An isoleucine on the face of a helix, flanked by a leucine and a valine, marked this site on the target, an HTH cro/C1-type domain-containing protein. The binder was a nanobody, and its variants were ranked one at a time against the best design so far, called the reference. All structures and effects on binding were computed predictions, not measurements.

Target sequence: MITRPSYLDVFCRRLKQARQAKGLSQKQLGIAAGIDEFVASTRINRYEKGVHEANIQIAQHLATVLGVPLAYLYTEDDELAELMLIFLVLAKPGRGEVMNVARRQRSE

Starting nanobody: QVQLVESGGGLVQAGGSLRLSCAASGRTSSIKAMGWYRQAPGKQRELVAAITIDGGTGYGDFVKGRFTISRGNAKNTVYLQMNSLSVEDTAVYYCAAITFDTGLSLFEHPILYNYWGQGTQVTVSS

Predicted structure:
């Protein structure tokens, strides 16, 4: 049986979703991430389809362009991934409140 | 999971009106907010309007009271009534949805929208 690793399926899904939210075409994303303009669209399409796996340096460039943490692209747990995005957009007081609630749930 | 289908786009003369619809299907009970974004060629995607499950609404600054978002009776459909259209409103209009509750004004942050439609073209001619 030949299957793709689960982290690759997660990466493909998260990459496409973040690109759509940013309003970028596959070509625009690739160029912004430093991929040669003549192959940018094809390269991003292959990353989104899971035909090619981005190395960690490329993944970091993509995350930076998309305004998401690198870890988000590989986070399998949908709720944790959503929490990352929420935390990303919160101002410092809001982040503090999230941390307070989380720490309270940890206490005995 | 959730699928979003836009309709109602097309060609309209300046000063005219157009009504966009977005129908959600699939696991629609998980939807916490729906909204409309638009993107003109060479421009960034920008918020037009959003509506939460509680009925709260928000609009992009450029709307200036010309557009109204509303929810259909079944709560799986949202509408965007666009009045007093001008050539600057020409864009592809996208329906989007959020399926988690953050307790924040969700419609300001497109990264939080985890489902997007294919878009419908609105073209305003002078």
């Amino acid at each position: 049986m030949i299957t793709r690793p689960s982290y690759l399926d997660v990466f493909c899904r998260r990459l496409k979703q973040a690109r759509q939210a940013k309003g970028l075409s596959q070509k625009q994303l690739g160029i912004a991430a430093g991929i040669d303009e003549f192959v940018a669209s094809t390269r991003i399409n292959r990353y989104e389809k899971g035909v090619h796996e981005a190395n960690i340096q490329i993944a970091q460039h993509l995350a930076t362009v998309l305004g998401v943490p690198l870890a988000y692209l590989y986070t399998e747990d949908d709720e944790l991934a959503e929490l990352m995005l929420i935390f990303l957009v919160l101002a410092k007081p809001g982040r503090g409140e999230v941390m307070n609630v989380a720490r309270r749930q940890r206490s005995e | 999971q959730v699928q979003l289908v836009e309709s109602g786009g097309g060609l309209v003369q300046a000063g005219g009106s157009l009504r966009l619809s977005c129908a959600a299907s699939g696991r629609t009970s998980s939807i916490k907010a729906m909204g409309w974004y638009r993107q003109a060629p060479g421009k960034q995607r920008e918020l037009v309007a959003a509506i939460t499950i509680d009925g709260g609404t928000g609009y992009g600054d450029f709307v200036k009271g010309r557009f109204t978002i509303s929810r259909g009776n079944a709560k799986n459909t949202v509408y965007l009534q666009m009045n007093s259209l001008s050539v600057e409103d020409t864009a592809v209009y996208y329906c989007a949805a959020i399926t988690f509750d953050t307790g924040l004004s969700l419609f300001e942050h497109p990264i939080l929208y985890n489902y997007w439609g294919q878009g419908t073209q609105v073209t305003v001619s002078s």

Numbering runs sequentially along each chain, with no antibody scheme. That isoleucine was target I86. In the starting nanobody's CDR3, F100 lay against target E82 and I86, L112 against L85, I86 and V89, H109 against V89, and I111 against A18 and V68. From the framework, W116 rested on target Q20 and A21, while Q39 and R45 hydrogen-bonded to the target backbone at G23 and Q20, respectively.

Judged against the starting design, L112F in round 1 conferred greatly diminished predicted binding. The leucine had fitted against target L85, I86 and V89, but with phenylalanine the nanobody could not be placed reliably. Both side chains are hydrophobic, so the ring's size or shape was the likely problem.

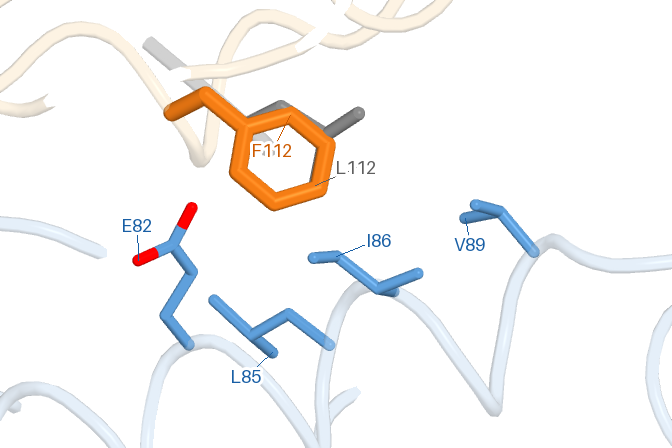
L112F beside target E82, L85, I86 and V89, with the old side chain gray, the new one orange and target residues blue. These views use one predicted model apiece and draw its polar contacts as dashes; the text counts only contacts that most of the models share.

By the model's reckoning, the P110Y variant of round 2 was a far weaker binder than the reference. This CDR3 proline had only grazed target A21, and the variant had no dependable pose. Tyrosine may have been too bulky for that part of the loop.

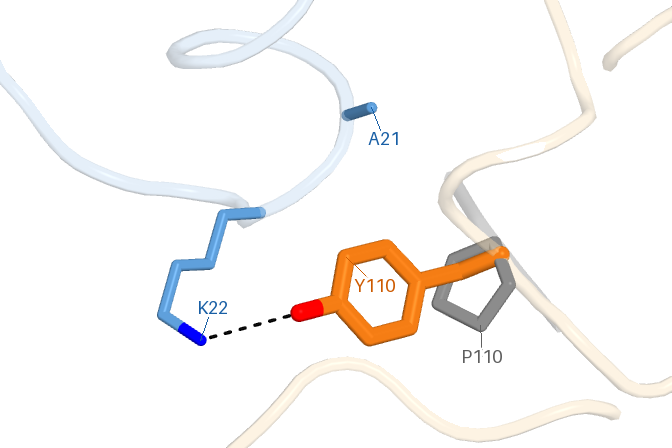
P110Y near target A21 and K22.

Round 3 assessed T99P with L112Q, and the variant was predicted to bind far less strongly. In CDR3, T99 had brushed target E82 and L112 had covered the hydrophobic helix face. No convincing complex emerged, and either a constrained backbone or a polar amide on that face could have been responsible.

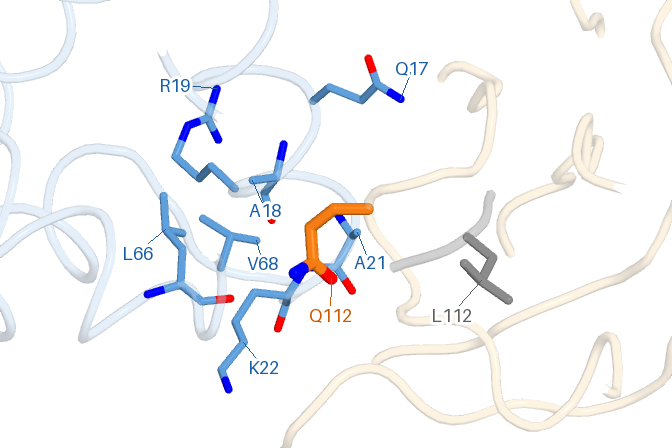
L112Q, laid onto the earlier design's pose, with target residues including Q17, A18, A21 and V68.

In round 4, T102V made predicted binding stronger and was carried forward. Neither residue at this CDR3 position kept steady contact with the target, so the contacts did not explain the gain. Exchanging a hydroxyl for a methyl may have suited the loop's own packing.

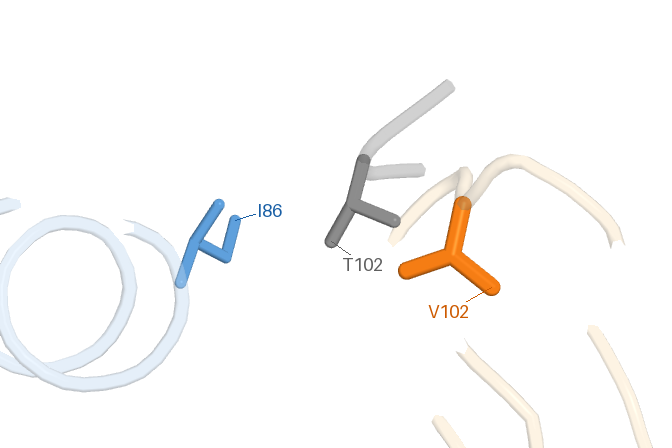
T102V near target I86.

Edited by F100W and L112W in round 5, the nanobody was expected to bind far less strongly. In the reference, F100 met target E82 and I86, and L112 met L85 and I86. The variant's placement was uncertain, perhaps because two indoles crowded the same helix, although their effects could not be separated.

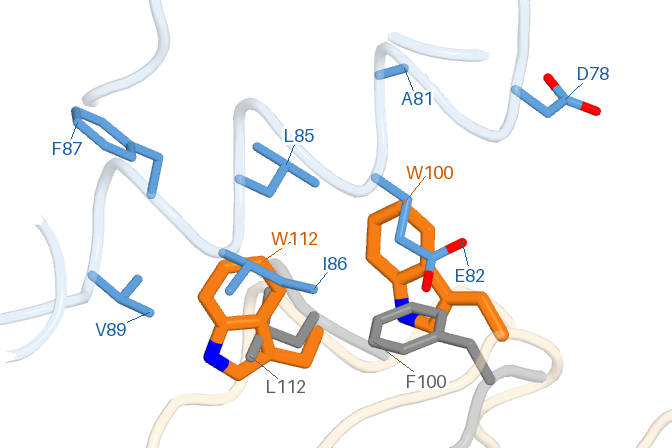
F100W and L112W, laid onto the earlier design's pose, with target residues including E82, L85, I86 and V89.

Against the reference, F100Y in round 6 gave much poorer modelled binding. The phenylalanine had lain on target E82 and I86, and adding a hydroxyl left no trustworthy pose. The cost of partly burying a polar group was one possible cause.

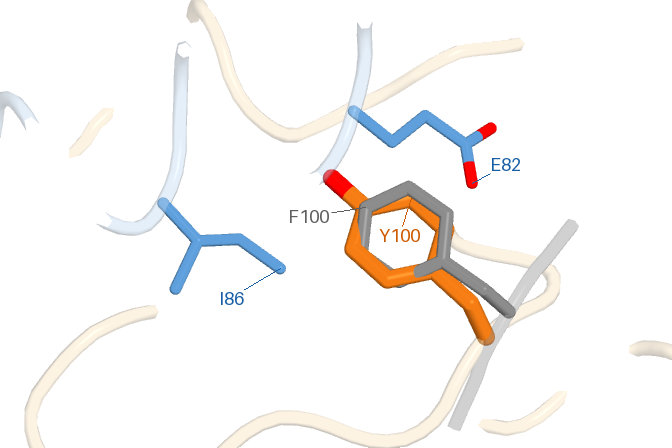
F100Y beside target E82 and I86.

The model rated round 7's L106I variant a far weaker binder. The CDR3 leucine had lightly touched target I86, V89 and L90, whereas isoleucine reached only V89. Such marginal contacts hardly accounted for so large a loss, but branching closer to the backbone may have altered the loop.

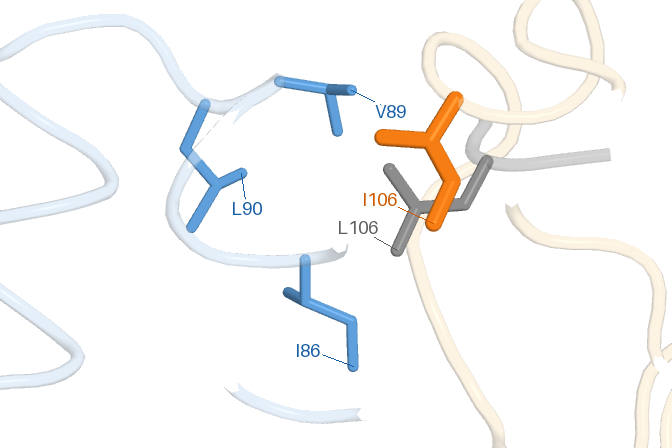
L106I beside target I86, V89 and L90.

When F100N and Y113Q were assessed together in round 8, the variant bound far less strongly in the prediction. F100's ring had covered target E82 and I86, while Y113, also in CDR3, had skimmed target Q17. With amides replacing both rings, no reliable arrangement was found. Lost hydrophobic surface was a plausible reason, though neither mutation was tested alone.

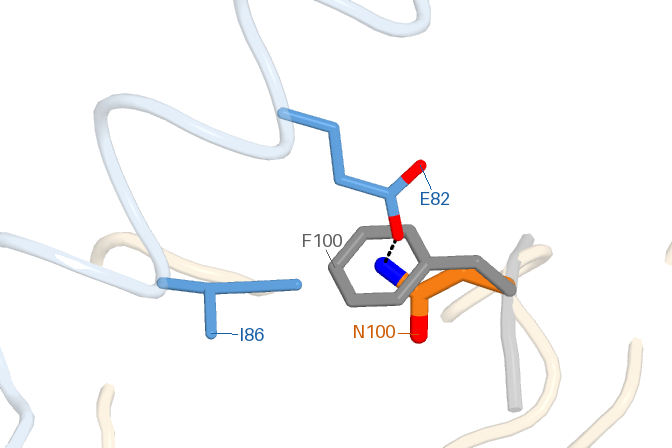
F100N beside target E82 and I86.

L106F, in round 9, made computed binding much weaker. Leucine's glancing contacts with target I86, V89 and L90 gave way to an ill-defined complex. Together with L106I, this suggested that the position depended on leucine's shape, and that hydrophobicity was not enough.

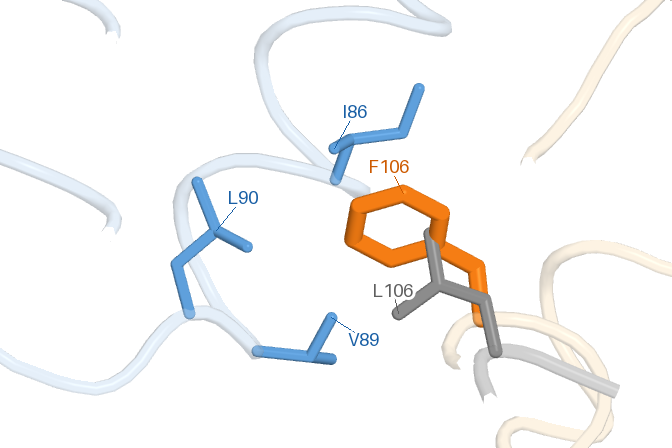
L106F beside target I86, V89 and L90.

With S105D in round 10, the nanobody was expected to bind more strongly, and it became the reference. Neither serine nor aspartate at this CDR3 position engaged the target consistently. An effect on loop conformation or overall charge was possible, but the contacts offered no explanation.

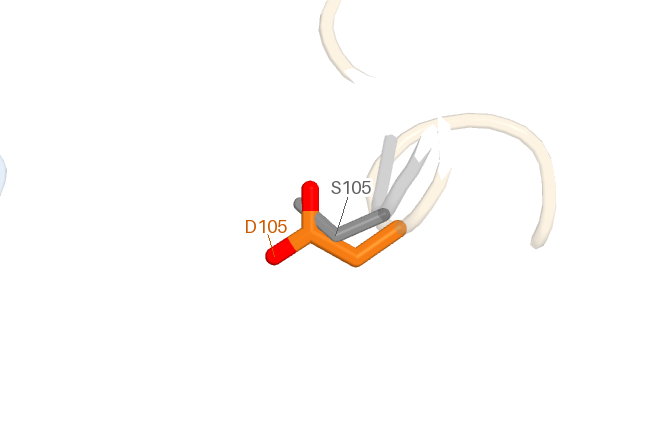
S105D, with no target residue close enough to be drawn.

Compared with that reference, I111N in round 11 sharply diminished predicted binding. The isoleucine had nestled against target A18, V68 and L85. Asparagine instead hydrogen-bonded to the backbone of target L66, and nanobody W116 lost its packing against target Q20. The polar bond apparently could not repay the loss of nonpolar contact.

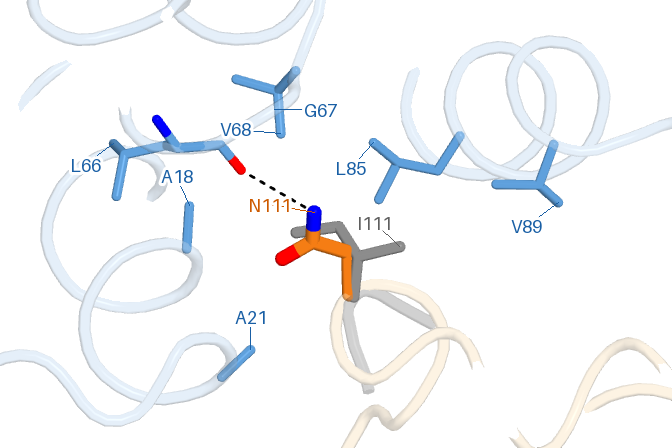
I111N among target residues including A18, L66, V68 and L85.

By the model's estimate, the D54R variant of round 12 was about as good a binder as the reference, and it was not kept. This CDR2 position had no lasting target contact with either charge, consistent with its indifference to the reversal.

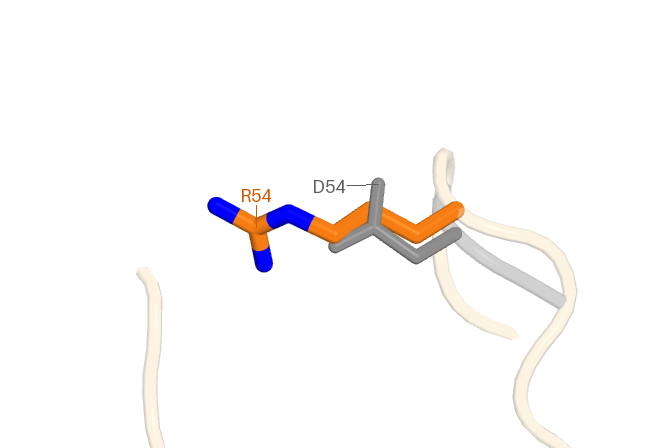
D54R, with no target residue close enough to be drawn.

Round 13 assessed N114I, which was predicted to bind more strongly and was retained. The CDR3 asparagine had grazed target Q17. Isoleucine grazed both Q17 and L85, and the backbone of nanobody I111 gained a hydrogen bond to target Q17. The branched, nonpolar side chain may have helped seat the neighbouring backbone.

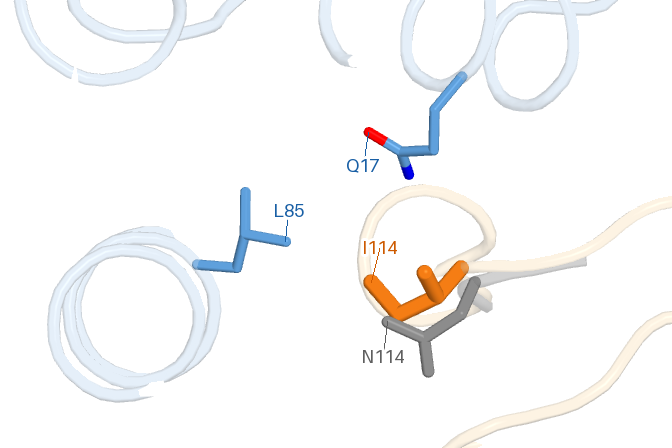
N114I near target Q17 and L85.

In round 14, G58K in CDR2 and F107L in CDR3 together made modelled binding stronger, and both entered the reference. Neither position held a steady target contact before or after. The gain therefore had no visible cause at the interface and could be credited only to the pair.

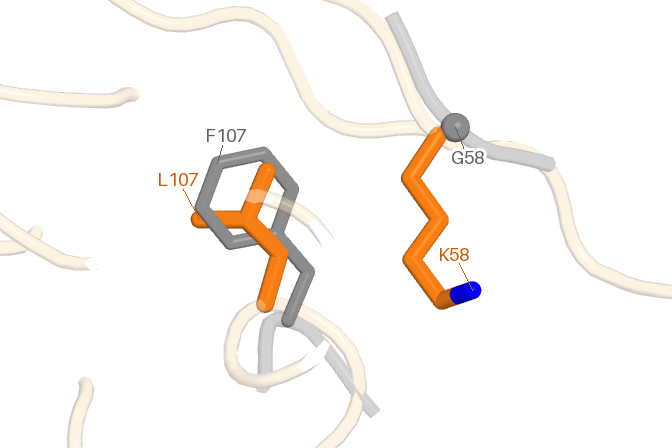
G58K and F107L, with no target residue close enough to be drawn.

Given I114G in round 15, the nanobody was expected to bind less strongly. Isoleucine's light contacts with target Q17 and L85 were replaced by a hydrogen bond from the glycine backbone to Q17, but nanobody I111 and Y113 lost their own backbone bonds to that residue. Glycine's flexibility may have loosened a segment that isoleucine had supported.

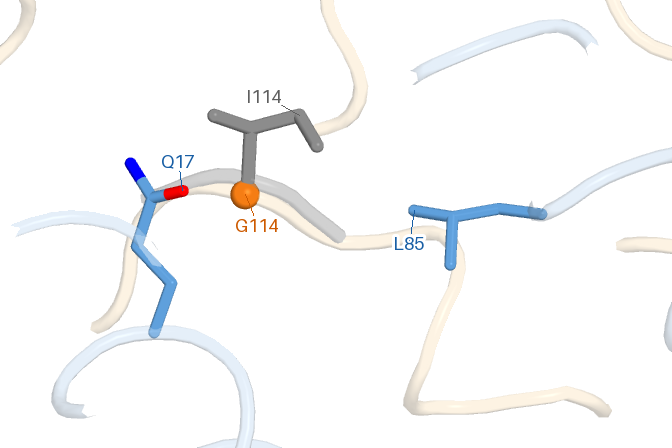
I114G near target Q17 and L85.

Judged against the reference, T99V with F100Y in round 16 conferred diminished predicted binding. Valine gave up threonine's faint contact with target E82, while tyrosine lay on E82 and I86 as phenylalanine had. Tyrosine could thus be accommodated in this background. Round 6 made it a suspect for the loss, but T99V was never isolated.

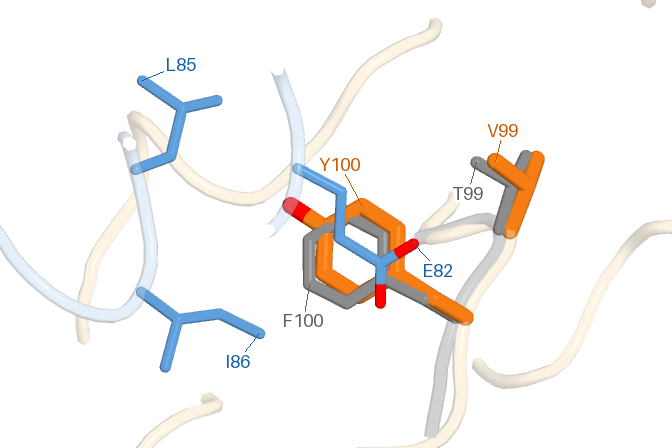
T99V and F100Y beside target E82, L85 and I86.

The model reckoned round 17's P110A variant roughly as good a binder as the reference, which stayed unchanged. Alanine rested on target A21, as proline by then did, although nanobody I111 lost its packing against target L85. Set beside P110Y, this suggested that small size mattered more than the proline ring.

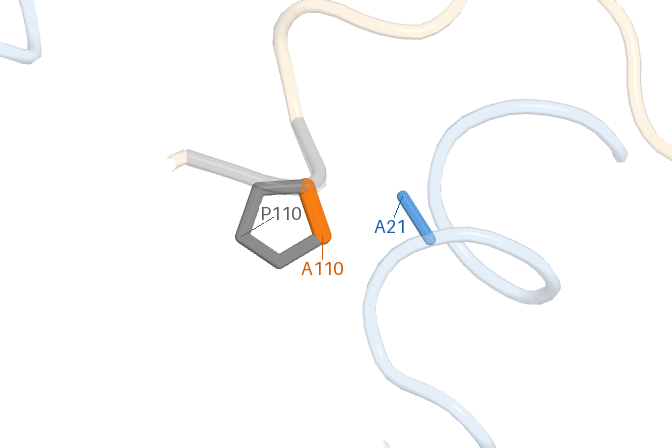
P110A beside target A21.

Assessed in round 18, the V102Y variant bound far less strongly in the prediction. Valine had made no persistent contact, whereas tyrosine hydrogen-bonded to target E82 and pressed on I86. Meanwhile, nanobody F100 lost target I86, L112 lost target V89, and the I111 backbone lost its bond to target Q17. The new ring seemed to win its contacts by displacing more useful ones.

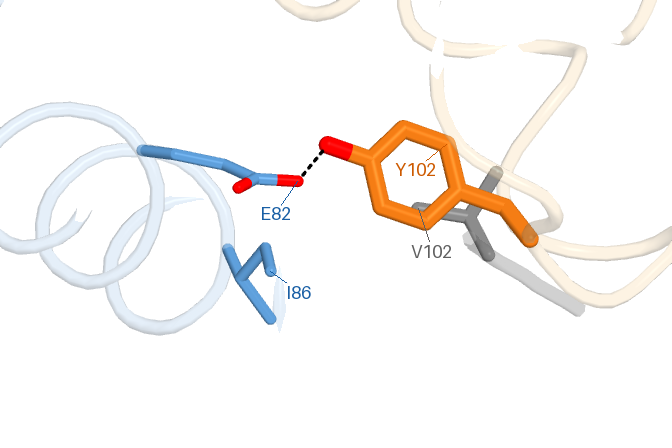
V102Y beside target E82 and I86.

V102M with L112V, in round 19, made computed binding weaker. Methionine reached target I86, which V102 had not steadily touched, while the shorter valine at 112 kept target V89 but lost L85 and I86. Intrusion from position 102, reduced reach at 112, or both could have caused the decline.

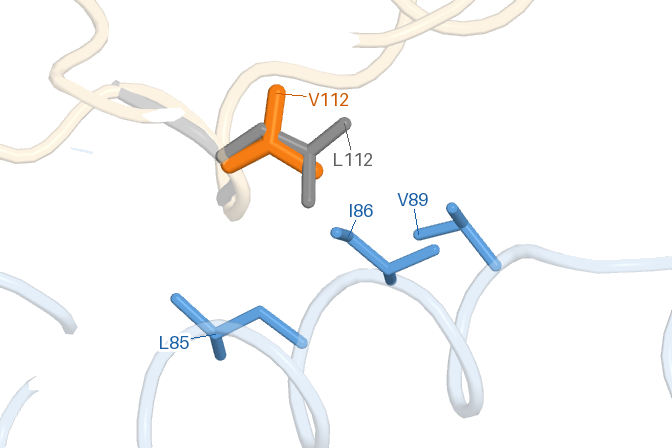
L112V beside target L85, I86 and V89.

The best design overall was the round 14 reference, carrying G58K, T102V, S105D, F107L and N114I. Its predicted binding was far better than the starting design's, and its interface was modelled with confidence.

Final nanobody: QVQLVESGGGLVQAGGSLRLSCAASGRTSSIKAMGWYRQAPGKQRELVAAITIDGGTKYGDFVKGRFTISRGNAKNTVYLQMNSLSVEDTAVYYCAAITFDVGLDLLEHPILYIYWGQGTQVTVSS

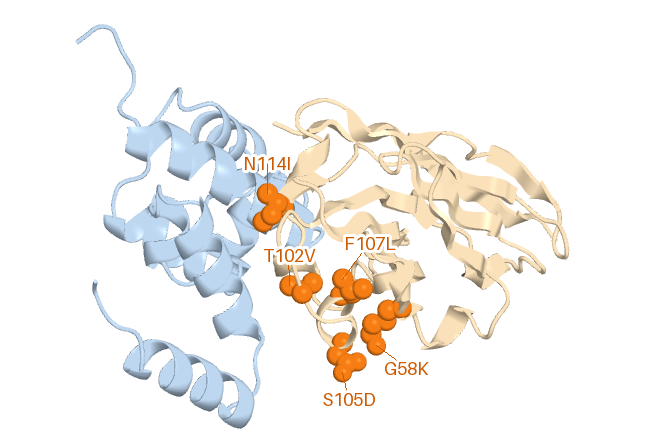
The whole final complex, with the target pale blue, the nanobody pale orange and side chains that differ from the start as orange spheres.

Against this target, the predictions favored closely fitted hydrophobic side chains in CDR3: phenylalanine at 100 on target E82 and I86, leucine at 112 across target L85, I86 and V89, and isoleucine at 111 against target A18, V68 and L85. Around that core they favored leucine at 106, proline or alanine at 110, and isoleucine at 114, with the backbones of I111 and Y113 bonded to target Q17. Nanobody Q39, R45, H109 and W116 completed the interface but were never varied. Away from direct contact, the predictions preferred V102, D105 and the K58 and L107 pair.

They disfavored aromatic rings at nanobody positions 102, 106, 110 and 112, asparagine at 111, glycine at 114, and every variant that replaced F100 or L112. New hydrogen bonds accompanied weaker predicted binding whenever they came at the expense of the existing packing or the backbone bonds to target Q17.